# Nanobody mutants against a Blautia DUF3848 domain-containing protein

Target, the DUF3848 domain-containing protein from Blautia: MGVKQDYLMRMINDIVRGLALVLTGKKEVRYELPQEQERTEEENLYARILEMADRGEINEAENILLGDFPENTPDYGIMVADFYQHLDEFDDDFLEEHDYSREEILEGLESLAEEYGLTES

Starting nanobody and first template, numbered sequentially along the chain: QVQLVESGGGVVQPGRSLRLSCAASGFTFSTGFMGWYRQAPGKQRELVASIFLLSGRANYADSVKGRFTISRDNSKNTMYLQMNSLKPEDTAVYYCAKRSLKPFGGRTQYWGQGTQVTVSS

Predicted complex (target, then binder):
């Protein structure tokens, strides 16, 4: 128990650090939503996506963010990195209950990193 | 450099099946996120199904769940959409897409040329 989980957590943390440097130039990458009254349409959609994930609609939220989000959204890469960190805060029981897993968090982050040229084959 | 070519569309009667193919080149067909979209006359393009290429993990729009299956063969650089129990409402041009992230901006997509699916009684 725990060896595979420790490996996944390390991989996730390593990828997040790399993304943070590329996307923000800092050690951390999070997307801070403005107060509700000051949000753009894209930010309102992202807030709804986070609410979906919190309700357990994780796969549905991921699908919208990755496949149906408005083009040319500012800081989109930061939003995606933030989304997977948000999912990583859920415990394994919650993820599994909703047909998701920590491996899928890693997969999403690896895909994002690959698109920014951080991973090598 | 990224090229996507759809095939397999046609005219079929309601209740019948079609299988669409998306032949891909110009990127590593092993760890990516791709999708099938459709656009009916006078409507906006909508996401139908999506897939992570590594795991084969898929998500679907509610309107096609249980009828459509997305899949891929990474050794052939090809993504598929099996469309069963076709309805007239499925009539559209179907596109495959690969997301592309700009280093300094948002999300865009590489699109294929599309393949027409017509379901008519």
């Amino acid at each position: 128990m725990g060896v595979k989980q420790d490996y996944l957590m390390r991989m996730i943390n390593d990828i997040v650090r790399g993304l943070a440097l590329v996307l923000t130039g800092k050690k951390e990458v999070r997307y801070e939503l403005p107060q509700e009254q000051e949000r753009t349409e894209e930010e309102n959609l992202y807030a709804r996506i986070l609410e979906m994930a919190d309700r357990g609609e994780i796969n549905e939220a991921e699908n919208i963010l990755l496949g149906d989000f408005p083009e040319n959204t500012p800081d989109y890469g930061i939003m995606v990195a933030d989304f997977y960190q948000h999912l990583d805060e859920f415990d394994d029981d919650f993820l599994e209950e909703h047909d998701y897993s920590r491996e899928e968090i890693l997969e999403g982050l690896e895909s994002l990193a690959e698109e920014y040229g951080l991973t090598e084959s | 450099q990224v090229q996507l070519v759809e095939s397999g569309g046609g005219v079929v009667q309601p209740g019948r099946s079609l299988r669409l193919s998306c032949a891909a080149s110009g990127f590593t067909f092993s760890t990516g996120f791709m999708g099938w979209y459709r656009q009916a006359p006078g409507k906006q393009r909508e996401l139908v199904a999506s897939i992570f290429l590594l795991s084969g993990r898929a998500n679907y729009a509610d309107s096609v769940k249980g009828r459509f299956t997305i899949s891929r063969d990474n050794s052939k650089n090809t993504m598929y959409l099996q469309m069963n129990s076709l309805k007239p409402e499925d009539t559209a041009v179907y596109y495959c897409a690969k997301r592309s992230l700009k280093p300094f901006g948002g999300r865009t997509q590489y699109w294929g040329q599309g393949t027409q699916v017509t379901v008519s009684s």

All structures and binding effects described here were predicted by computation, and none was measured in an experiment.

## R99D

With R99D in CDR3, the modelled interface deteriorated sharply, and the template was kept. The binder's Arg99 had hydrogen-bonded to target Ser111 and formed a salt bridge with Glu115. Asp99 only grazed target Leu66, Gly67 and Glu115. A short, negatively charged side chain probably suited neither the nearby glutamate nor the nonpolar leucine.

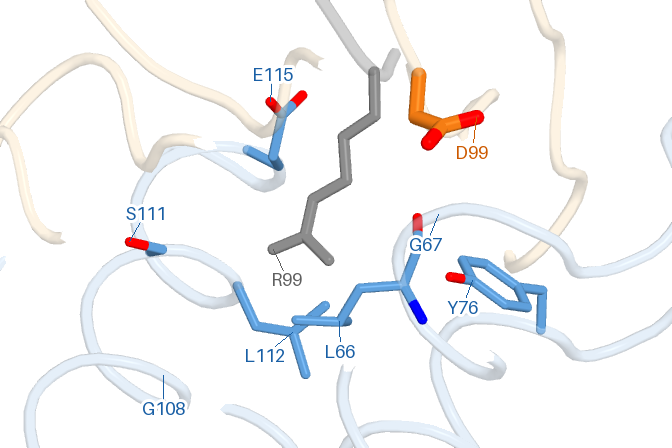
R99D beside target Leu66, Ser111 and Glu115, with the old side chain in gray, the new one in orange and target residues in blue. Dashes in these pictures mark polar contacts in a single prediction; only those that persist from model to model count as bonds in the text.

## R57S/K102E

The double mutant R57S/K102E, spanning CDR2 and CDR3, ranked far lower and was dropped. In the template, Arg57 formed salt bridges with target Glu62, Glu104 and Glu107, while Lys102 only brushed target Tyr116. The mutant could not be placed reliably on the target. Removing the positive charge from that acidic cluster was the likelier cause, but this mutant did not separate the two replacements.

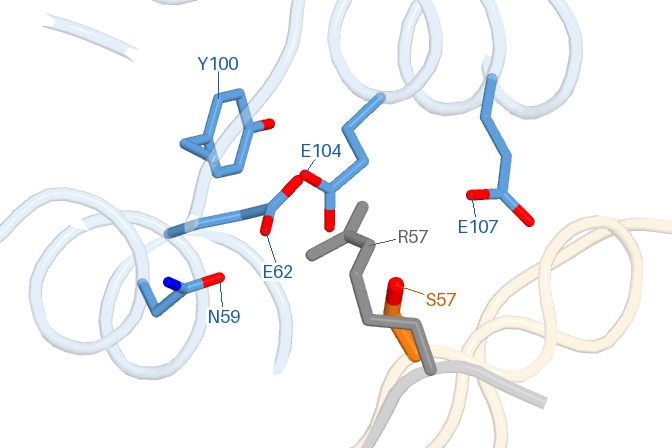
R57S, overlaid on the template's pose, near target Glu62, Glu104 and Glu107.

## R107V

R107V in CDR3 left the ranking essentially unchanged, so the template retained its arginine. Val107 lost the hydrogen bond to the backbone of target Phe69, but it kept the main-chain pairing with Asn72 and still lay against Tyr76. Much of this position's contribution therefore seemed to come from backbone bonding and packing, which valine could also supply.

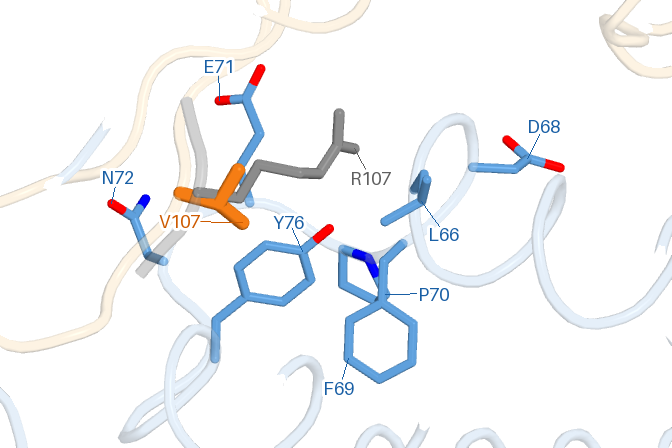
R107V with target Phe69, Asn72 and Tyr76.

## N59S

The CDR2 mutant N59S ranked far below the template and was set aside. The binder's Asn59 had rested against target Asn63, which the shorter serine hardly reached. This suggested that a close fit there mattered, although the visible change was small for so large an effect.

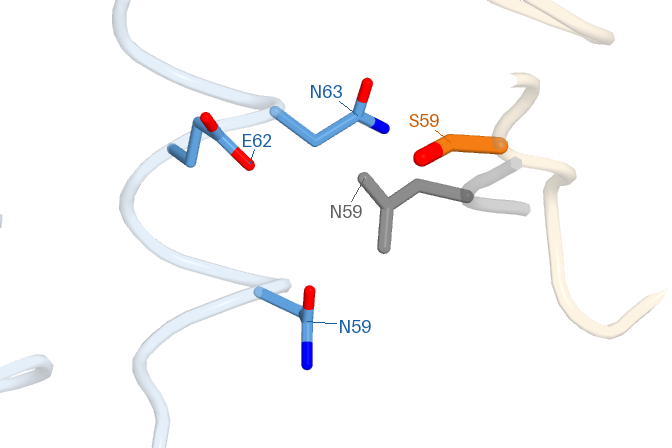
Binder replacement N59S facing target Asn59, Glu62 and Asn63.

## G106R

G106R in CDR3 made the modelled interface deteriorate severely, and the glycine stayed. Gly106 had only skimmed target Thr73 and Tyr76, and the mutant had no dependable binding pose from which to read new contacts. Arginine's particular length or charge may have been hard to accommodate beside this target loop, but the contacts did not establish a cause.

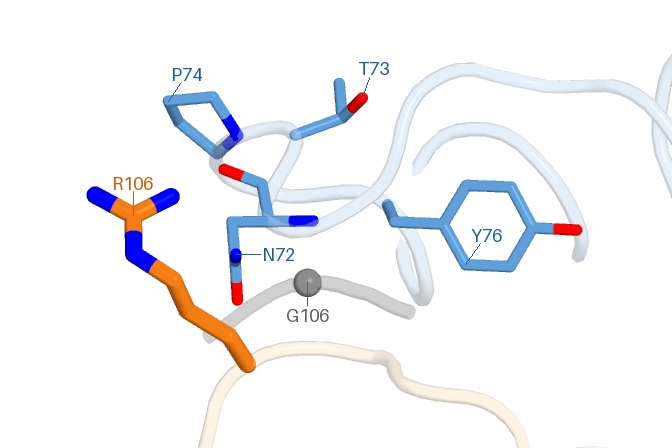
G106R, overlaid on the template's pose, beside target Asn72, Thr73, Pro74 and Tyr76.

## L54K

L54K in CDR2 ranked higher and became the template. Neither leucine nor lysine held a persistent contact with the target, and the only gain was distant, between the binder's Arg107 and target Gly67. Local contacts thus did not explain the result. Exchanging an unengaged hydrophobic side chain for a positive one may have suited the target's acidic surface.

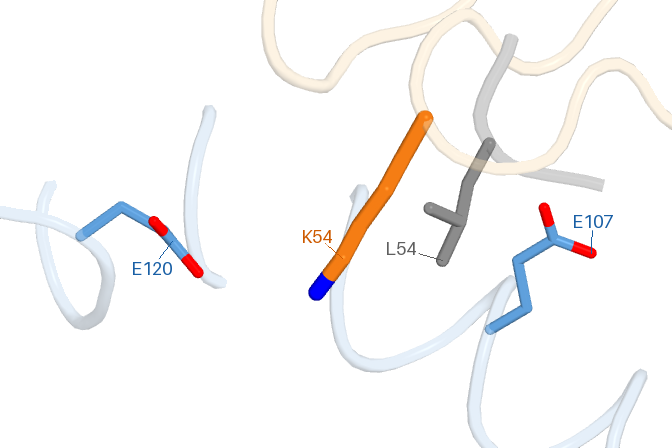
L54K shown with target Glu107 and Glu120.

## F52Y

Adding a hydroxyl through F52Y, also in CDR2, gave a mutant that ranked far lower and was not kept. Phe52 had lain against target Leu66, Glu107, Gly108 and Ser111, whereas the tyrosine version could not be positioned with confidence. The ring probably occupied a snug site against the target's helices, with little room for an added polar group.

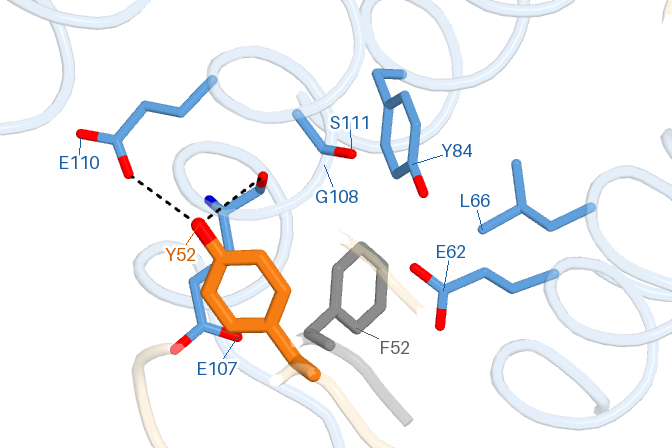
F52Y among target Leu66, Glu107, Gly108 and Ser111.

## T31S

The modelled interface improved with T31S in CDR1, which joined L54K in the template. Thr31 had hydrogen-bonded to target Glu114 and packed against it, while Ser31 made only glancing contact. The binder's Arg107 also lost contacts with target Leu66 and Gly67. Since these changes were all losses, they offered no explanation for the improvement.

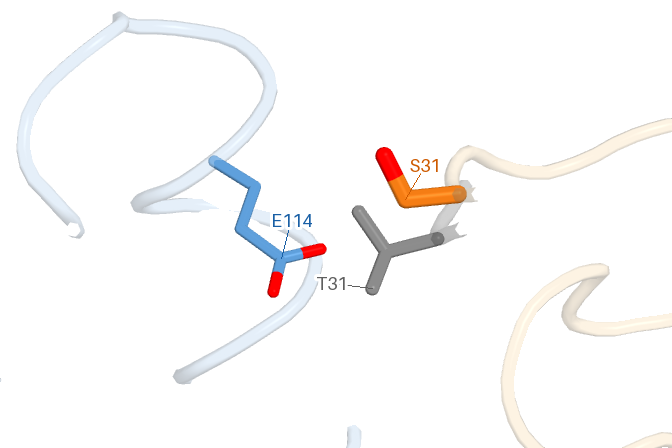
T31S next to target Glu114.

## L101K

L101K in CDR3 ranked far lower, and the template kept its leucine. Leu101 had nestled against target Tyr76, Glu115 and Tyr116. The mutant adopted a different pose, in which Lys101 formed salt bridges with target Glu62 and Glu107 and hydrogen bonds with Tyr100, Glu104 and Ser111. The charge apparently favored the acidic cluster over the aromatic patch, and the new polar contacts did not make up for the lost arrangement.

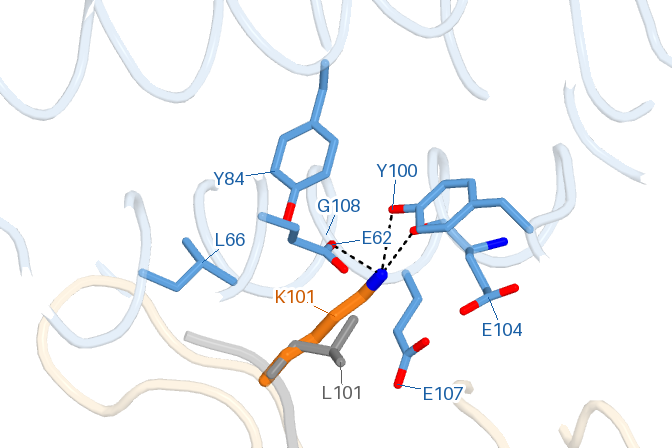
L101K, with the template overlaid on the mutant's pose, near target Glu62, Tyr100, Glu104 and Glu107.

## F52I/N59L

Under the paired CDR2 replacements F52I/N59L, the modelled interface deteriorated greatly, and neither was carried forward. Ile52 gave up the ring's packing against target Leu66, Glu107 and Gly108 and scarcely reached Ser111. Leu59 lay against the target's Asn59 and Asn63 but could not make the hydrogen bond to Glu62 that asparagine made in this template. Either loss, or both, could have been responsible.

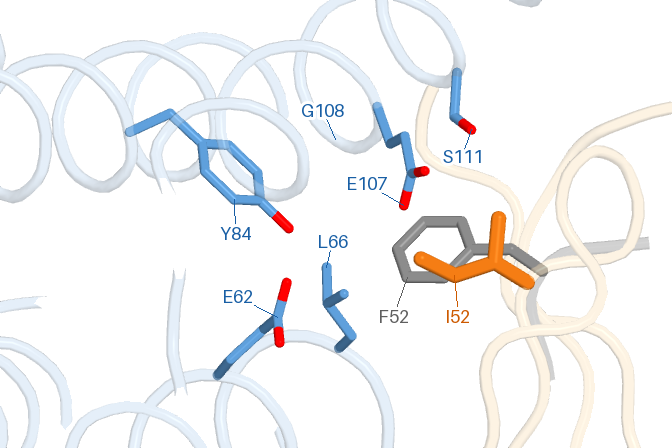
F52I with target Leu66, Glu107, Gly108 and Ser111.

## L101V

The conservative CDR3 replacement L101V ranked far lower and was discarded. The pose shifted, leaving Val101 against target Gly108 instead of Tyr76, Glu115 and Tyr116, and the binder's Lys54 lost a salt bridge it had by then formed with target Glu114. Together with L101K, this suggested that the site needed leucine's reach and shape as well as its nonpolar character.

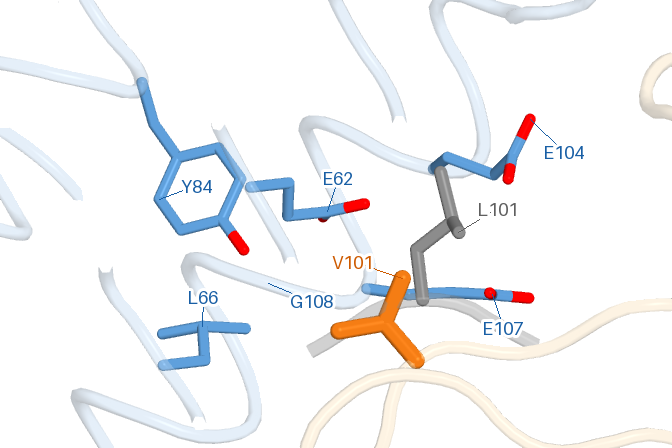
L101V, with the template overlaid on the mutant's pose, near target Leu66, Glu107 and Gly108.

## R99L

R99L in CDR3 improved the modelled interface and entered the template. Leu99 gave up arginine's salt bridge with target Glu115 and settled against Leu66, whose backbone gained a hydrogen bond from the binder's Arg107. Contacts from binder Lys54 to target Glu114 and from binder Gln109 to target Glu71 were lost. The salt bridge at position 99 was evidently dispensable: nonpolar packing seemed to serve better, and R99D had probably suffered mainly from the acid it introduced.

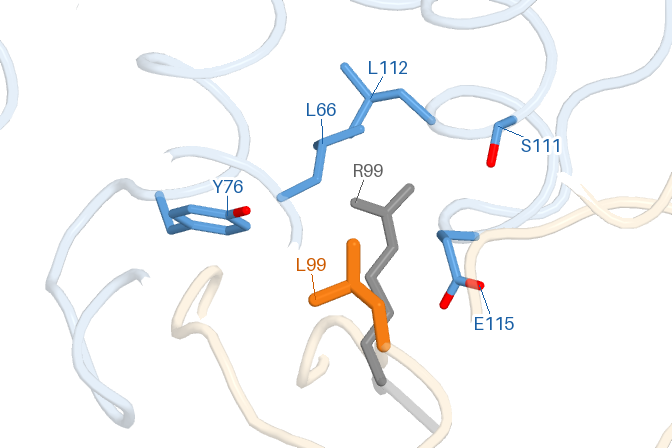
R99L among target Leu66, Tyr76 and Glu115.

## K102D/T108N

The CDR3 double mutant K102D/T108N ranked higher, and both replacements were carried forward. Asp102 had no lasting contact where lysine had brushed target Tyr116, and Asn108, like threonine, only grazed target Glu71. The gains lay elsewhere: binder Leu99 met target Tyr76, binder Ser100 hydrogen-bonded to target Glu115, and binder Arg57 bonded to the backbone of target Glu104. The loop may have seated better, but neither replacement could be credited alone.

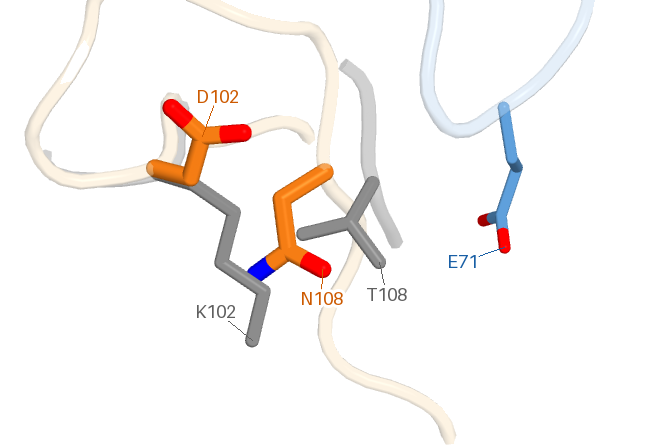
K102D/T108N shown with target Glu71.

## F33K

With F33K in CDR1, the design ranked far lower, so phenylalanine remained. Phe33 had covered target Leu66 and Gly67, whereas Lys33 formed a salt bridge with Glu62. Binder Leu47 also lost its contact with target Gly67, and binder Arg57 its bond to the backbone of target Glu104. A new ion pair was apparently poor compensation for uncovering this nonpolar patch.

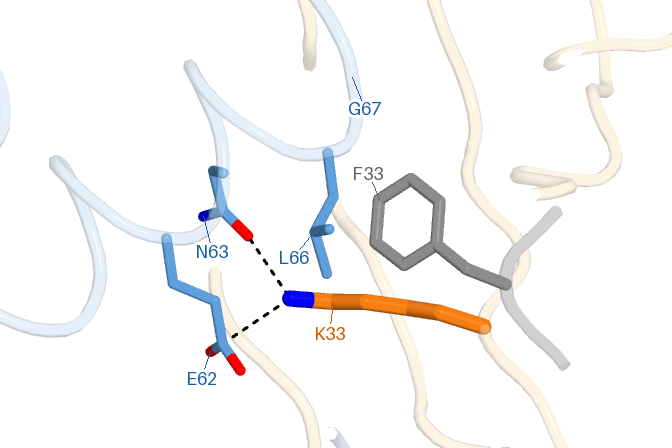
F33K near target Glu62, Leu66 and Gly67.

## R57L

The modelled interface deteriorated steeply with R57L in CDR2, and the template stood. Leu57 still leaned on target Glu104, but the salt bridges to Glu62, Glu104 and Glu107 vanished, along with the backbone hydrogen bond. Binder Ser30 and Leu101 also lost contacts with target Glu114 and Leu112, respectively. This single replacement supported the inference from R57S/K102E that the acidic cluster needed a positive partner.

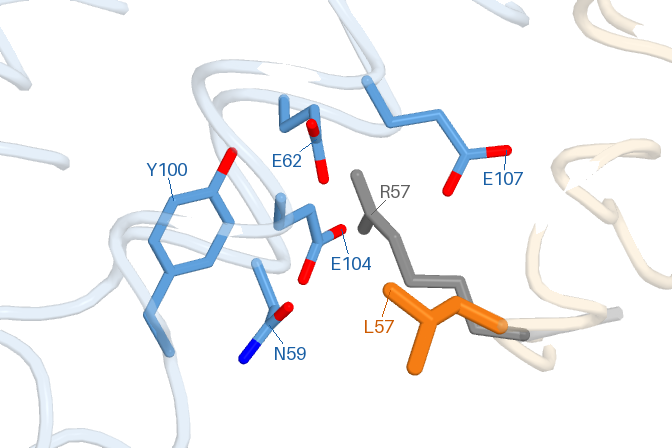
R57L facing target Glu62, Glu104 and Glu107.

## G106E

G106E in CDR3 ranked about level with the template and was not adopted. Where glycine had made only light contact, Glu106 lay along target Asn72, Thr73 and Pro74. Binder Arg107 and Gln109 gained contacts with target Glu71, while binder Leu101 parted from target Tyr116. A sizeable side chain could therefore fit, suggesting that G106R had suffered from arginine's charge or shape more than from the loss of glycine.

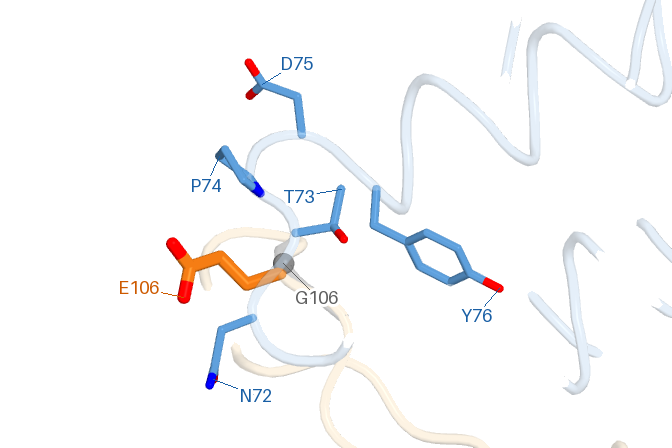
G106E alongside target Asn72, Thr73 and Pro74.

## T31S/L54K/R99L/K102D/T108N

The best design overall carried T31S/L54K/R99L/K102D/T108N. It ranked far higher than the start, and its interface was predicted with confidence.

Final sequence: QVQLVESGGGVVQPGRSLRLSCAASGFTFSSGFMGWYRQAPGKQRELVASIFLKSGRANYADSVKGRFTISRDNSKNTMYLQMNSLKPEDTAVYYCAKLSLDPFGGRNQYWGQGTQVTVSS

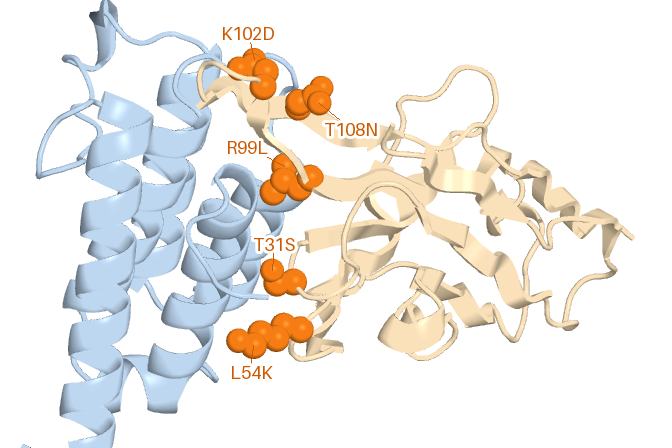
The whole final complex, with the target in pale blue, the binder in pale orange and the side chains that differ from the start as orange spheres.

The predictions favored a nonpolar center, with binder Phe33, Phe52 and Leu99 gathered around target Leu66, and binder Leu101 against target Tyr76, Leu112 and Tyr116. Around it they favored positive and polar groups, above all Arg57 in the cluster of target Glu62, Glu104 and Glu107, with the binder's Asn59 against target Asn63. In the final model, binder Lys54 paired with target Glu110, and binder Ser30 and Ser31 hydrogen-bonded to target Glu114. The stretch of CDR3 beside the target loop around Asn72 relied heavily on backbone bonds and tolerated Glu106 or Val107.

The replacements to avoid, by these predictions, were those that put charge into the nonpolar center at binder positions 33, 99 or 101, shortened Leu101 or Asn59, altered the Phe52 ring, removed Arg57 or placed arginine at 106. Acidic as the target was, added lysine was favored only where it displaced no packing.